# Reading an antibody interface with a bacterial HPr protein

The target is a bacterial HPr family phosphocarrier protein.

Target sequence: MFRVRDRLLPGTISQVSSKVSTTVTIANKLGLHARPAMMFVETASKYDSAISVRRTDSEESVDGKSIMQMMMLAATKGTEIEICADGSDGQNAIDELVKLVESDFLEED

Starting antibody Fv, with heavy (H:) and light (L:) chains each numbered sequentially: VH: QVQLVQSGAEVKKPGASVKVSCKASGYTSTNDLIHWVRQAPGQGLEWMGYIVLNKGKTKYNEKFRGKATMTSDTSASTAYMELSSLRSDDTAVYYCARQGDDYISNPYWGQGTTVTVSS VL: DIVMTQSPSTLSASVGDRVTITCKASQDIYYFLAWYQQKPGKAPKLLISDAKKLQSGVPSRFSGSGSGTEFTLTISSLQPDDFATYFCQQIIFFRWTFGQGTKLEIK

Folding the sequences together gives this model.
């Protein structure tokens, strides 16, 4: 998912979007088991923004700050997830969480 | 402190059903799982599935699909497991165990419920 | 399923002996391994979580080691109270699997 910047009319003050999202694919061999779920939640919990996560093949979102809910997502290798952050530090949260997922949670194949 | 108290021992005839309860006290959250684990006489532990205590979502070990039905009563913080069409090889101790966000690697266990199926 | 293979199935030892029980996982479970003690008629009691973390109230003669696929429970000086069956468990997923158990018999 990409972030869309609003075009501004001349003479208006731009508002910072508080809601951002992106998609990323789970690529570590075991998927979103206990260890990556804990790492994701630890990272997400550093930020004030509300973090939600869903599989792109599902309408149900889970709390990105709950280990139990993240594991219930049952995301396996190859699963695409959408991470949504709602809050003033949301883009920073998204950036760090995407890097974590793209690093395969520092796991070997 | 978290405690799980299970219903008492049951003796049943083949073909009957039994419903075991597991009451959580001291602490519950919306995300707590109650796992069910069976132990046949002289045998090891076998995972049967879980239920989300306060939401009712379930996951079964396929071996027990159709044999076991897990439910919950959120107002009573109680999980249930019903075994249907009992056979003698369903004789076992049935445990519940709680897992939650407070620490996923440290589940709490109930005392077990013995179910005996004999003619 | 992640298969947990314990050895030995039965172990006889004397009070004061050092005993070792091993547990092998069929795939990498990192440190998500628990050890339980179970006495007849009782629920399993958690001794060690996360492969090496001794639970409160568990005697210090119990220790755990290992990571990945091979894990060891050690009792450094066996006491009469240690007569029990011991199980390992992987907890890396919600779908739990257990070792078949090791019955520790005291001579």
């Amino acid at each position: 998912m990409f972030r869309v910047r609003d075009r501004l009319l001349p003479g208006t003050i731009s508002q910072v979007s508080s809601k951002v999202s992106t998609t990323v694919t789970i690529a570590n061999k075991l998927g979103l088991h206990a260890r990556p779920a804990m790492m994701f939640v630890e990272t997400a919990s550093k930020y004030d923004s509300a973090i939600s996560v869903r599989r792109t093949d599902s309408e149900e979102s889970v709390d990105g700050k709950s280990i139990m809910q993240m594991m219930m997502l049952a995301a396996t290798k190859g699963t695409e997830i959408e991470i949504c952050a709602d809050g003033s530090d949301g883009q920073n949260a998204i950036d760090e969480l995407v890097k974590l997922v793209e690093s395969d949670f520092l796991e070997e194949d | 402190q978290v405690q799980l108290v299970q219903s008492g021992a049951e003796v049943k005839k083949p073909g009957a059903s039994v419903k075991v309860s597991c009451k959580a006290s001291g602490y519950t959250s919306t995300n707590d799982l109650i796992h069910w684990v069976r132990q046949a006489p002289g045998q090891g532990l076998e995972w049967m599935g879980y239920i989300v205590l306060n939401k009712g979502k379930t996951k079964y070990n396929e071996k027990f699909r159709g044999k076991a039905t897990m439910t919950s009563d959120t107002s009573a913080s109680t999980a249930y497991m019903e075994l249907s069409s009992l056979r003698s090889d369903d004789t076992a101790v049935y445990y519940c165990a709680r897992q939650g966000d407070d620490y996923i690697s440290n589940p709490y266990w109930g005392q077990g419920t013995t179910v005996t199926v004999s003619s | 399923d992640i298969v947990m293979t314990q050895s030995p199935s039965t172990l006889s030892a004397s009070v004061g002996d050092r005993v070792t029980i091993t547990c092998k996982a069929s795939q990498d479970i990192y440190y998500f391994l628990a050890w339980y003690q179970q006495k007849p008629g009782k629920a399993p009691k958690l001794l060690i979580s996360d492969a090496k973390k001794l639970q409160s109230g568990v005697p210090s003669r119990f220790s755990g080691s290992g990571s990945g696929t091979e894990f060891t429970l050690t009792i450094s000086s066996l006491q009469p109270d240690d007569f029990a069956t011991y199980f390992c468990q992987q907890i890396i997923f919600f779908r739990w699997t257990f070792g078949q158990g090791t019955k520790l018999e005291i001579k």

Every structure and binding effect described here is computed, and none has been measured.

## The light-chain loops

Is L:F32I + L:F94D likely to strengthen binding over the starting design, our first parent?

Result: No, it probably weakens it. L:Phe32 in CDR-L1 lies against the target's helical Ala34, Arg35 and Met38, whereas isoleucine makes no lasting contact. L:Phe94 in CDR-L3 meets the target's Met68, Met71 and Met72, and aspartate keeps only Met71. Both substitutions give up nonpolar packing, so either could be responsible.

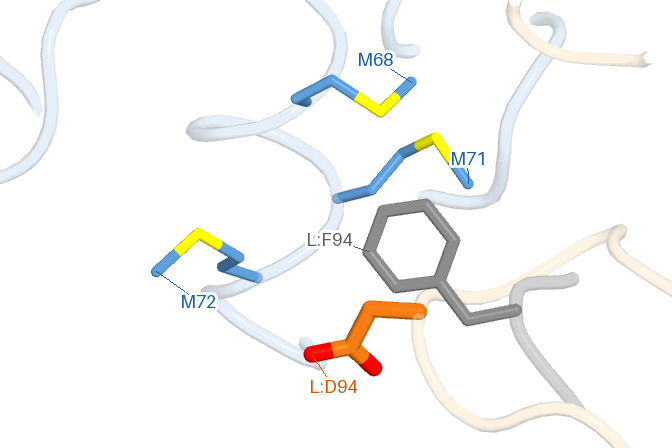
L:F94D beside target Met68, Met71 and Met72, with the old side chain in gray, the new one in orange and target residues in blue. Dashes in these pictures mark polar contacts in a single prediction; the text goes by what most predictions agree on, which may be fewer bonds.

What is the predicted effect of L:D28I on binding?

Result: Positive. This CDR-L1 position only grazes the target's Leu30, as either aspartate or isoleucine, and elsewhere H:Ile104 loses contact with target Met38. The contacts do not explain the gain. This design becomes the parent.

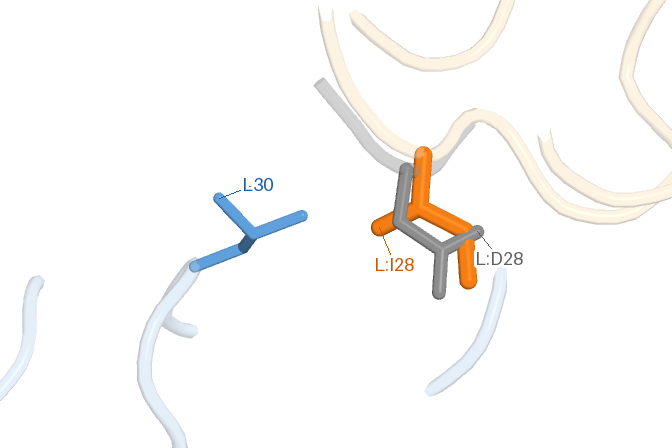
L:D28I beside target Leu30.

Could you say whether L:I91T tends to improve or spoil binding?

Result: It tends to spoil predicted binding. Both side chains at this CDR-L3 position just brush the target's Ala34, so the contacts offer no reason. Perhaps the more hydrophobic isoleucine supports the loop from within. The parent stays.

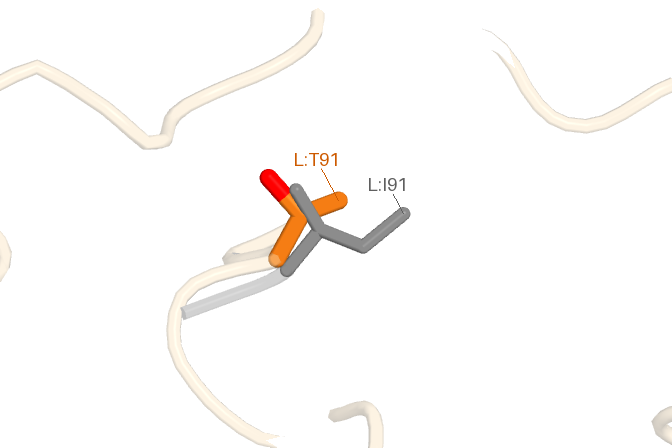
L:I91T, with no target residue near enough to draw.

Where does L:I92S + L:F94L land relative to the parent?

Result: Above it in predicted binding. L:Ser92 keeps the backbone hydrogen bond to target Ala34 and replaces packing against target His33 with a hydrogen bond. L:Leu94 gives up the target's Met68 but still meets Met71 and Met72, natural partners for a nonpolar side chain.

The heavy chain adjusts too: H:Tyr50 reaches target Met72, H:Ile104 regains Met38 and H:Lys57 forms a salt bridge with Glu60. Meanwhile H:Leu33 leaves Met72, and L:Tyr30 loses its hydrogen bond to target Glu107. Neither substitution can be credited alone, and both pass into the new parent.

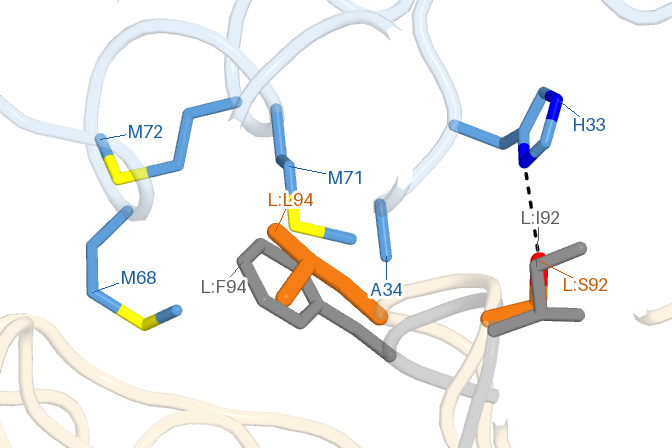
L:I92S + L:F94L with target His33, Ala34, Met68, Met71 and Met72.

## The heavy chain near Met72 and Glu60 of the target

Is H:L33Y + H:V52F likely to strengthen binding?

Result: No, it probably weakens it. In CDR-H1, H:Tyr33 keeps leucine's contact with target Met68 and adds hydrogen bonds to the Met68 and Met72 backbone. In CDR-H2, H:Phe52 touches target Gln69 as well as valine's partner, Met72. However, H:Asn31 loses its bond to target Ser66, H:Ile104 leaves Met38 and L:Leu94 leaves Met72. The added bulk may buy local contacts at the expense of the wider fit.

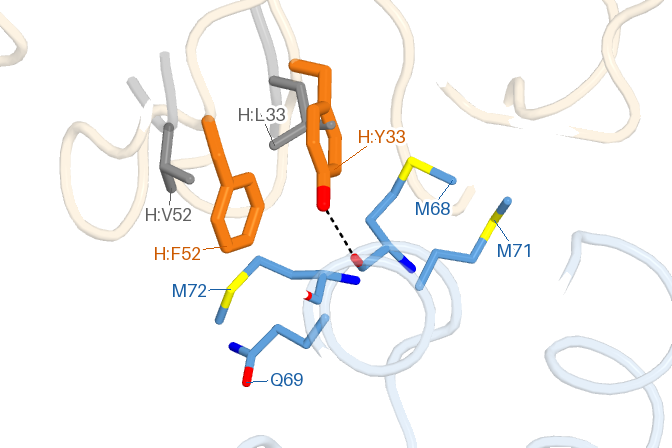
H:L33Y + H:V52F with target Met68, Gln69, Met71 and Met72.

What effect is H:K57N expected to have?

Result: Neutral. H:Lys57 in CDR-H2 forms a salt bridge with the target's Glu60, while asparagine only skims Glu60 and Met72. The bridge seems worth little, as often happens when water competes for both charges. The parent keeps lysine.

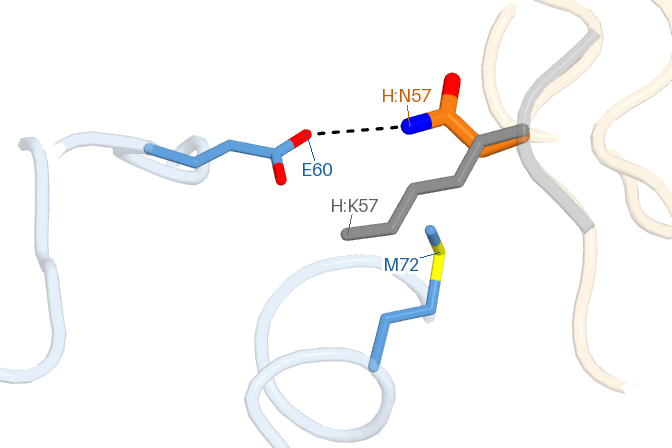
H:K57N near target Glu60 and Met72.

## In and around the loops facing the target's helices

Would you expect H:I104E + L:S92V to improve or spoil binding?

Result: It is predicted to spoil it badly. H:Ile104 in CDR-H3 nestles against the target's Met38, Ile67 and Met68, but glutamate finds no stable contact, plausibly because a charge suits this greasy patch poorly. L:Val92 retains the backbone bond to target Ala34 but trades the His33 hydrogen bond for packing. Both changes may contribute.

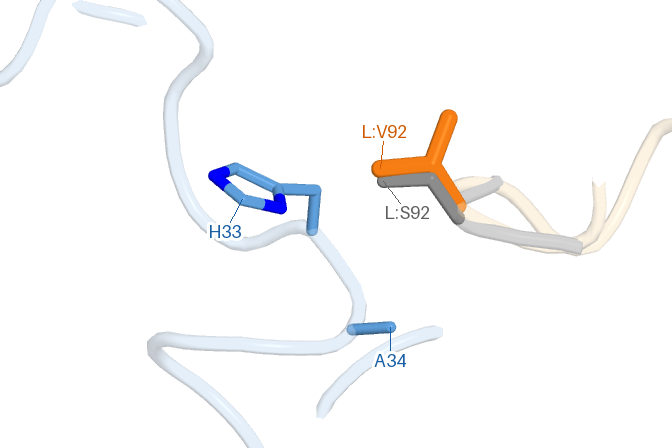
L:S92V with target His33 and Ala34.

Where does L:Y30H + L:F93S fall against the parent?

Result: Below it, by prediction. L:Tyr30 spans the target's His33, Arg35 and Glu107, and histidine reaches only Arg35. L:Phe93 rests on target His33, whereas serine scarcely reaches His33 or Met71. L:Ser92 also loses its hydrogen bond to His33. Together, the smaller side chains appear to leave that histidine poorly held.

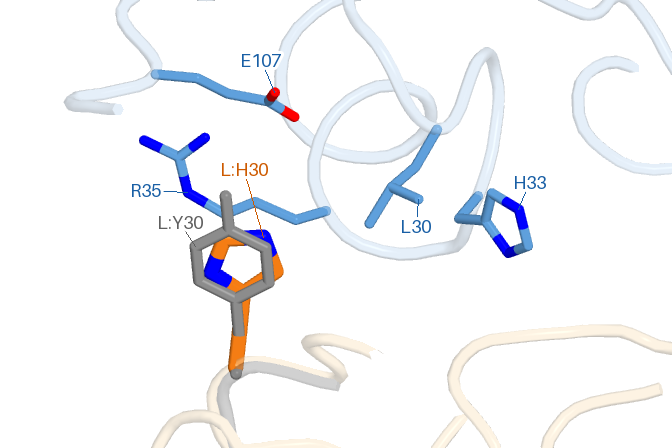
L:Y30H with target Leu30, His33, Arg35 and Glu107.

Is H:P107I + L:I28D likely to tighten binding?

Result: No, it is probably neutral. Neither H:Pro107 in CDR-H3 nor its replacement steadily touches the target, and L:Asp28 grazes target Leu30 as isoleucine does. H:Ile104 gains target Ala34, while L:Tyr30 loses His33 and Glu107. Undoing the helpful L:D28I shows no net cost here, which could reflect compensation by H:P107I or the changed parent. L:Ile28 stays.

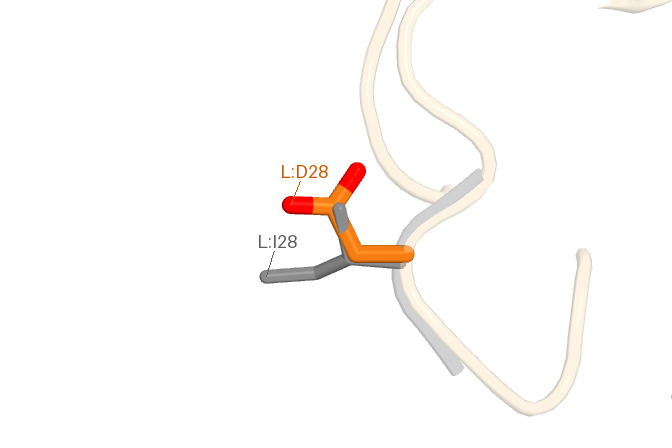
L:I28D, with no target residue within drawing range.

What verdict describes the computed effect of L:R95Q?

Result: Neutral. Neither arginine nor glutamine at this CDR-L3 position holds a contact with the target. Although it sits next to L:Leu94, its positive charge appears dispensable. The parent is unchanged.

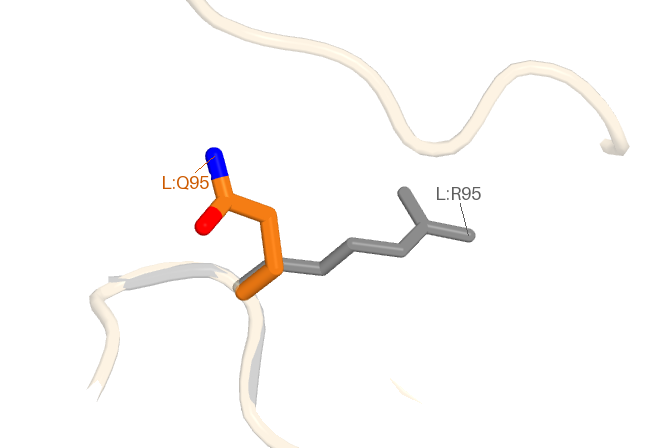
L:R95Q, with no target residue close enough to show.

Can you tell whether L:S92I + L:L94N tends to improve or spoil binding?

Result: It spoils predicted binding severely. In the parent, L:Ser92 bonds to the target's His33 and Ala34, and L:Leu94 lies against Met71 and Met72. The variant cannot be placed reliably on the target, so its contacts are unknown. Earlier parents carry L:Ile92, which casts more suspicion on putting polar asparagine beside the methionines.

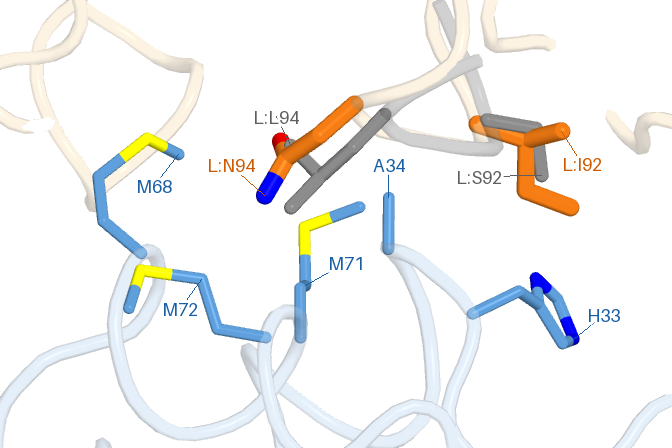
L:S92I + L:L94N laid onto the parent's pose, with target His33, Ala34, Met68, Met71 and Met72.

Where does H:Y50R + L:Y30R stand relative to the parent?

Result: Far below it in predicted binding. H:Tyr50 in CDR-H2 covers target Met72, and L:Tyr30 covers target His33, Arg35 and Glu107. No trustworthy pose emerges with the arginines. Positive charge beside a methionine or beside Arg35 could be unfavorable, but that is conjecture.

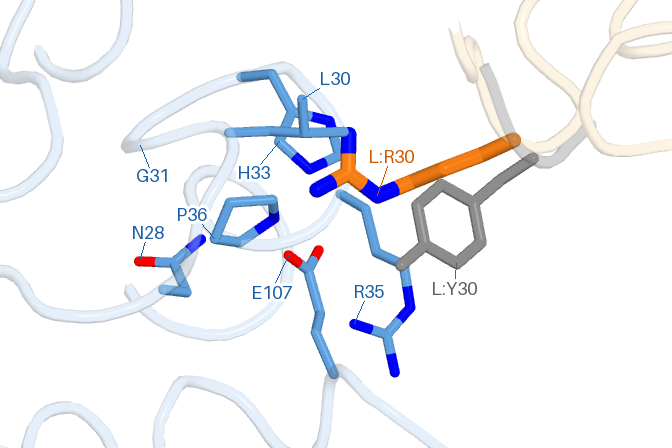
L:Y30R laid onto the parent's pose, with target residues including His33, Arg35 and Glu107.

## The polar site around the target's Ser66

Is H:N31V + L:F93Y likely to strengthen binding?

Result: No, it is probably neutral. H:Asn31 in CDR-H1 hydrogen-bonds to the target's Ser66 and Gln69, while valine merely leans on Gln69. L:Tyr93 keeps a ring against target His33 and adds a bond to the Leu30 backbone. H:Tyr50 loses target Met72. Gains and losses may cancel, or each may be small, and neither substitution is kept.

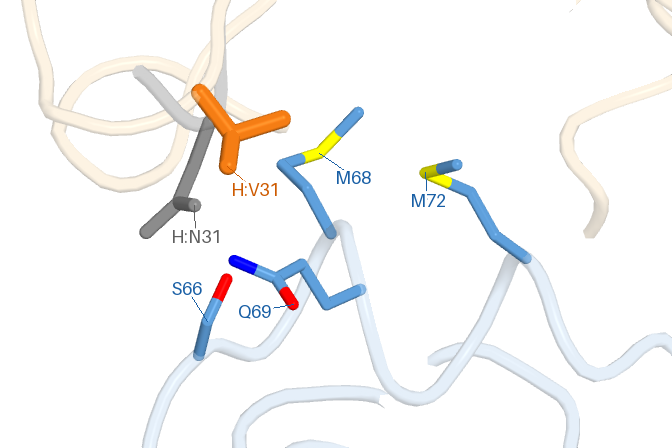
H:N31V with target Ser66, Met68, Gln69 and Met72.

What is the modelled effect of H:D101L?

Result: Negative, and strongly so. H:Asp101 in CDR-H3 hydrogen-bonds to the target's Ser66 and to the backbone of Ile67 and Met68. These lie at the start of a helix, where exposed backbone NH groups welcome a carboxylate. Leucine cannot accept those bonds and hardly touches the site, and H:Asn31 also loses its hold on Ser66 and Gln69. The aspartate seems to anchor this whole polar network.

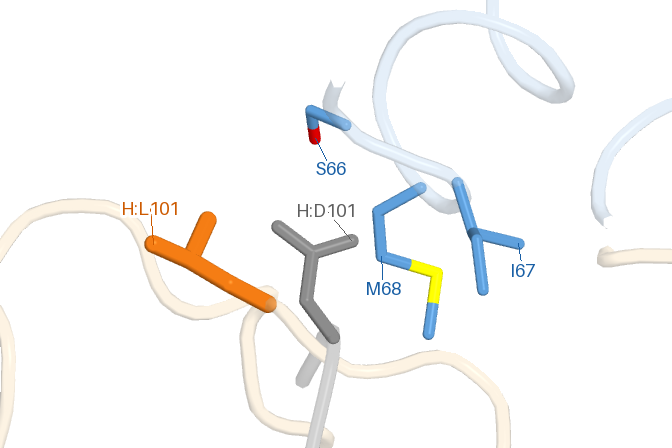
H:D101L with target Ser66, Ile67 and Met68.

Would you say H:N31D + H:Q99E tends to improve or spoil binding?

Result: It is predicted to spoil it greatly. Yet H:Asp31 keeps the bonds to target Ser66 and Gln69, H:Glu99 in CDR-H3 still touches target Met68, and H:Asp101 gains packing against Ile67. The contacts do not account for the drop. New negative charges near H:Asp101 might repel one another or be costly to bury.

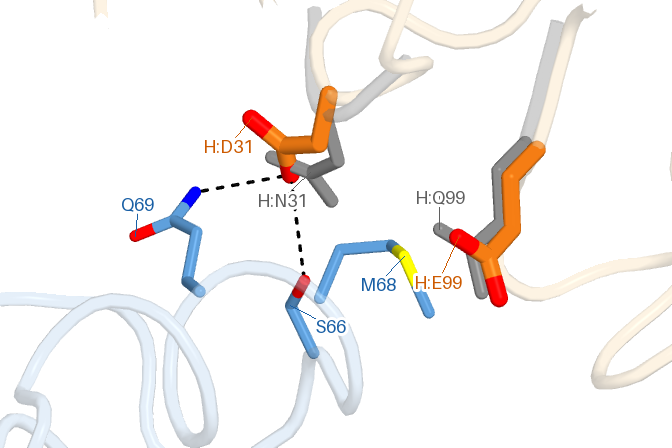
H:N31D + H:Q99E with target Ser66, Met68 and Gln69.

## Packing around the target's Met38 and His33

Where does H:I104L + L:Y30F land against the parent?

Result: Below it in computed binding. H:Leu104 meets the same target residues as isoleucine, namely Met38, Ile67 and Met68. L:Phe30 likewise keeps target His33, Arg35 and Glu107. With the partners unchanged, the cause may be subtler, such as leucine's different branching or the missing tyrosine hydroxyl.

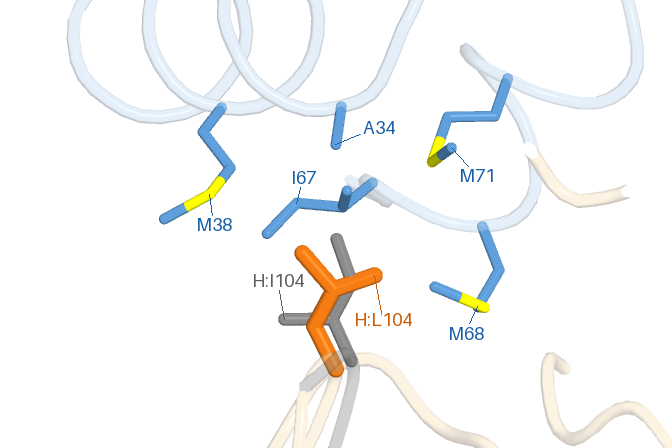
H:I104L with target Ala34, Met38, Ile67, Met68 and Met71.

Is L:Y30F + L:F93W likely to strengthen binding?

Result: No, it is probably neutral. L:Phe30 keeps tyrosine's partners and adds target Leu30, which L:Ile28 now also presses against. L:Trp93 spreads beyond target His33 to Gly31, Leu32 and Ala74. The broader contact brings no predicted gain, so the parent stays. Tolerance of L:Phe30 here hints that H:I104L hurts the previous design, though tryptophan could be masking a cost.

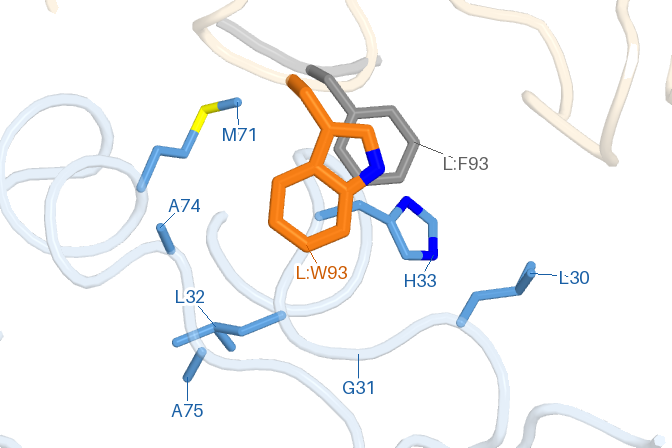
L:F93W with target residues including Gly31, Leu32, His33 and Ala74.

## The whole interface

The best design overall carries L:D28I + L:I92S + L:F94L. It is predicted to bind far better than the starting design, with a confidently modelled interface.

Its sequence: VH: QVQLVQSGAEVKKPGASVKVSCKASGYTSTNDLIHWVRQAPGQGLEWMGYIVLNKGKTKYNEKFRGKATMTSDTSASTAYMELSSLRSDDTAVYYCARQGDDYISNPYWGQGTTVTVSS VL: DIVMTQSPSTLSASVGDRVTITCKASQIIYYFLAWYQQKPGKAPKLLISDAKKLQSGVPSRFSGSGSGTEFTLTISSLQPDDFATYFCQQISFLRWTFGQGTKLEIK

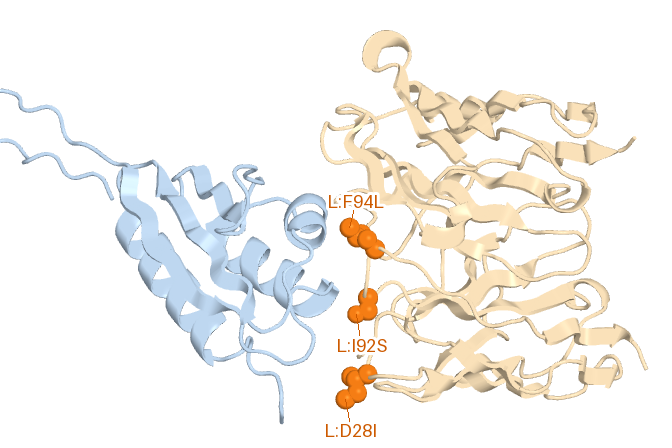
The final complex, with the target in pale blue, the binder in pale orange and side chains that differ from the start as orange spheres.

The predictions favor a polar anchor flanked by well-fitted nonpolar side chains. The clearest requirement is H:Asp101, accepting hydrogen bonds from the target's Ser66 and the helix that follows. Around it, they favor hydrophobic H:Ile104 against target Met38, Ile67 and Met68, L:Leu94 against Met71 and Met72, and H:Tyr50 against Met72, with moderately sized H:Leu33 and H:Val52 alongside.

Around the target's His33, Ala34 and Arg35, they favor aromatic rings such as L:Tyr30, L:Phe32 and L:Phe93, together with the small, hydrogen-bonding L:Ser92. Most of these preferences come from paired substitutions, so their individual weights are uncertain. L:Ile91 is preferred despite minimal contact, as is L:Ile28, less consistently, while the charges of H:Lys57 and L:Arg95 appear optional.

The predictions disfavor designs that remove the aspartate anchor or add acids near it, put charged or small polar side chains in place of hydrophobic ones on the methionine patch, strip the light chain of its rings around target His33, or enlarge H:Leu33 and H:Val52 together.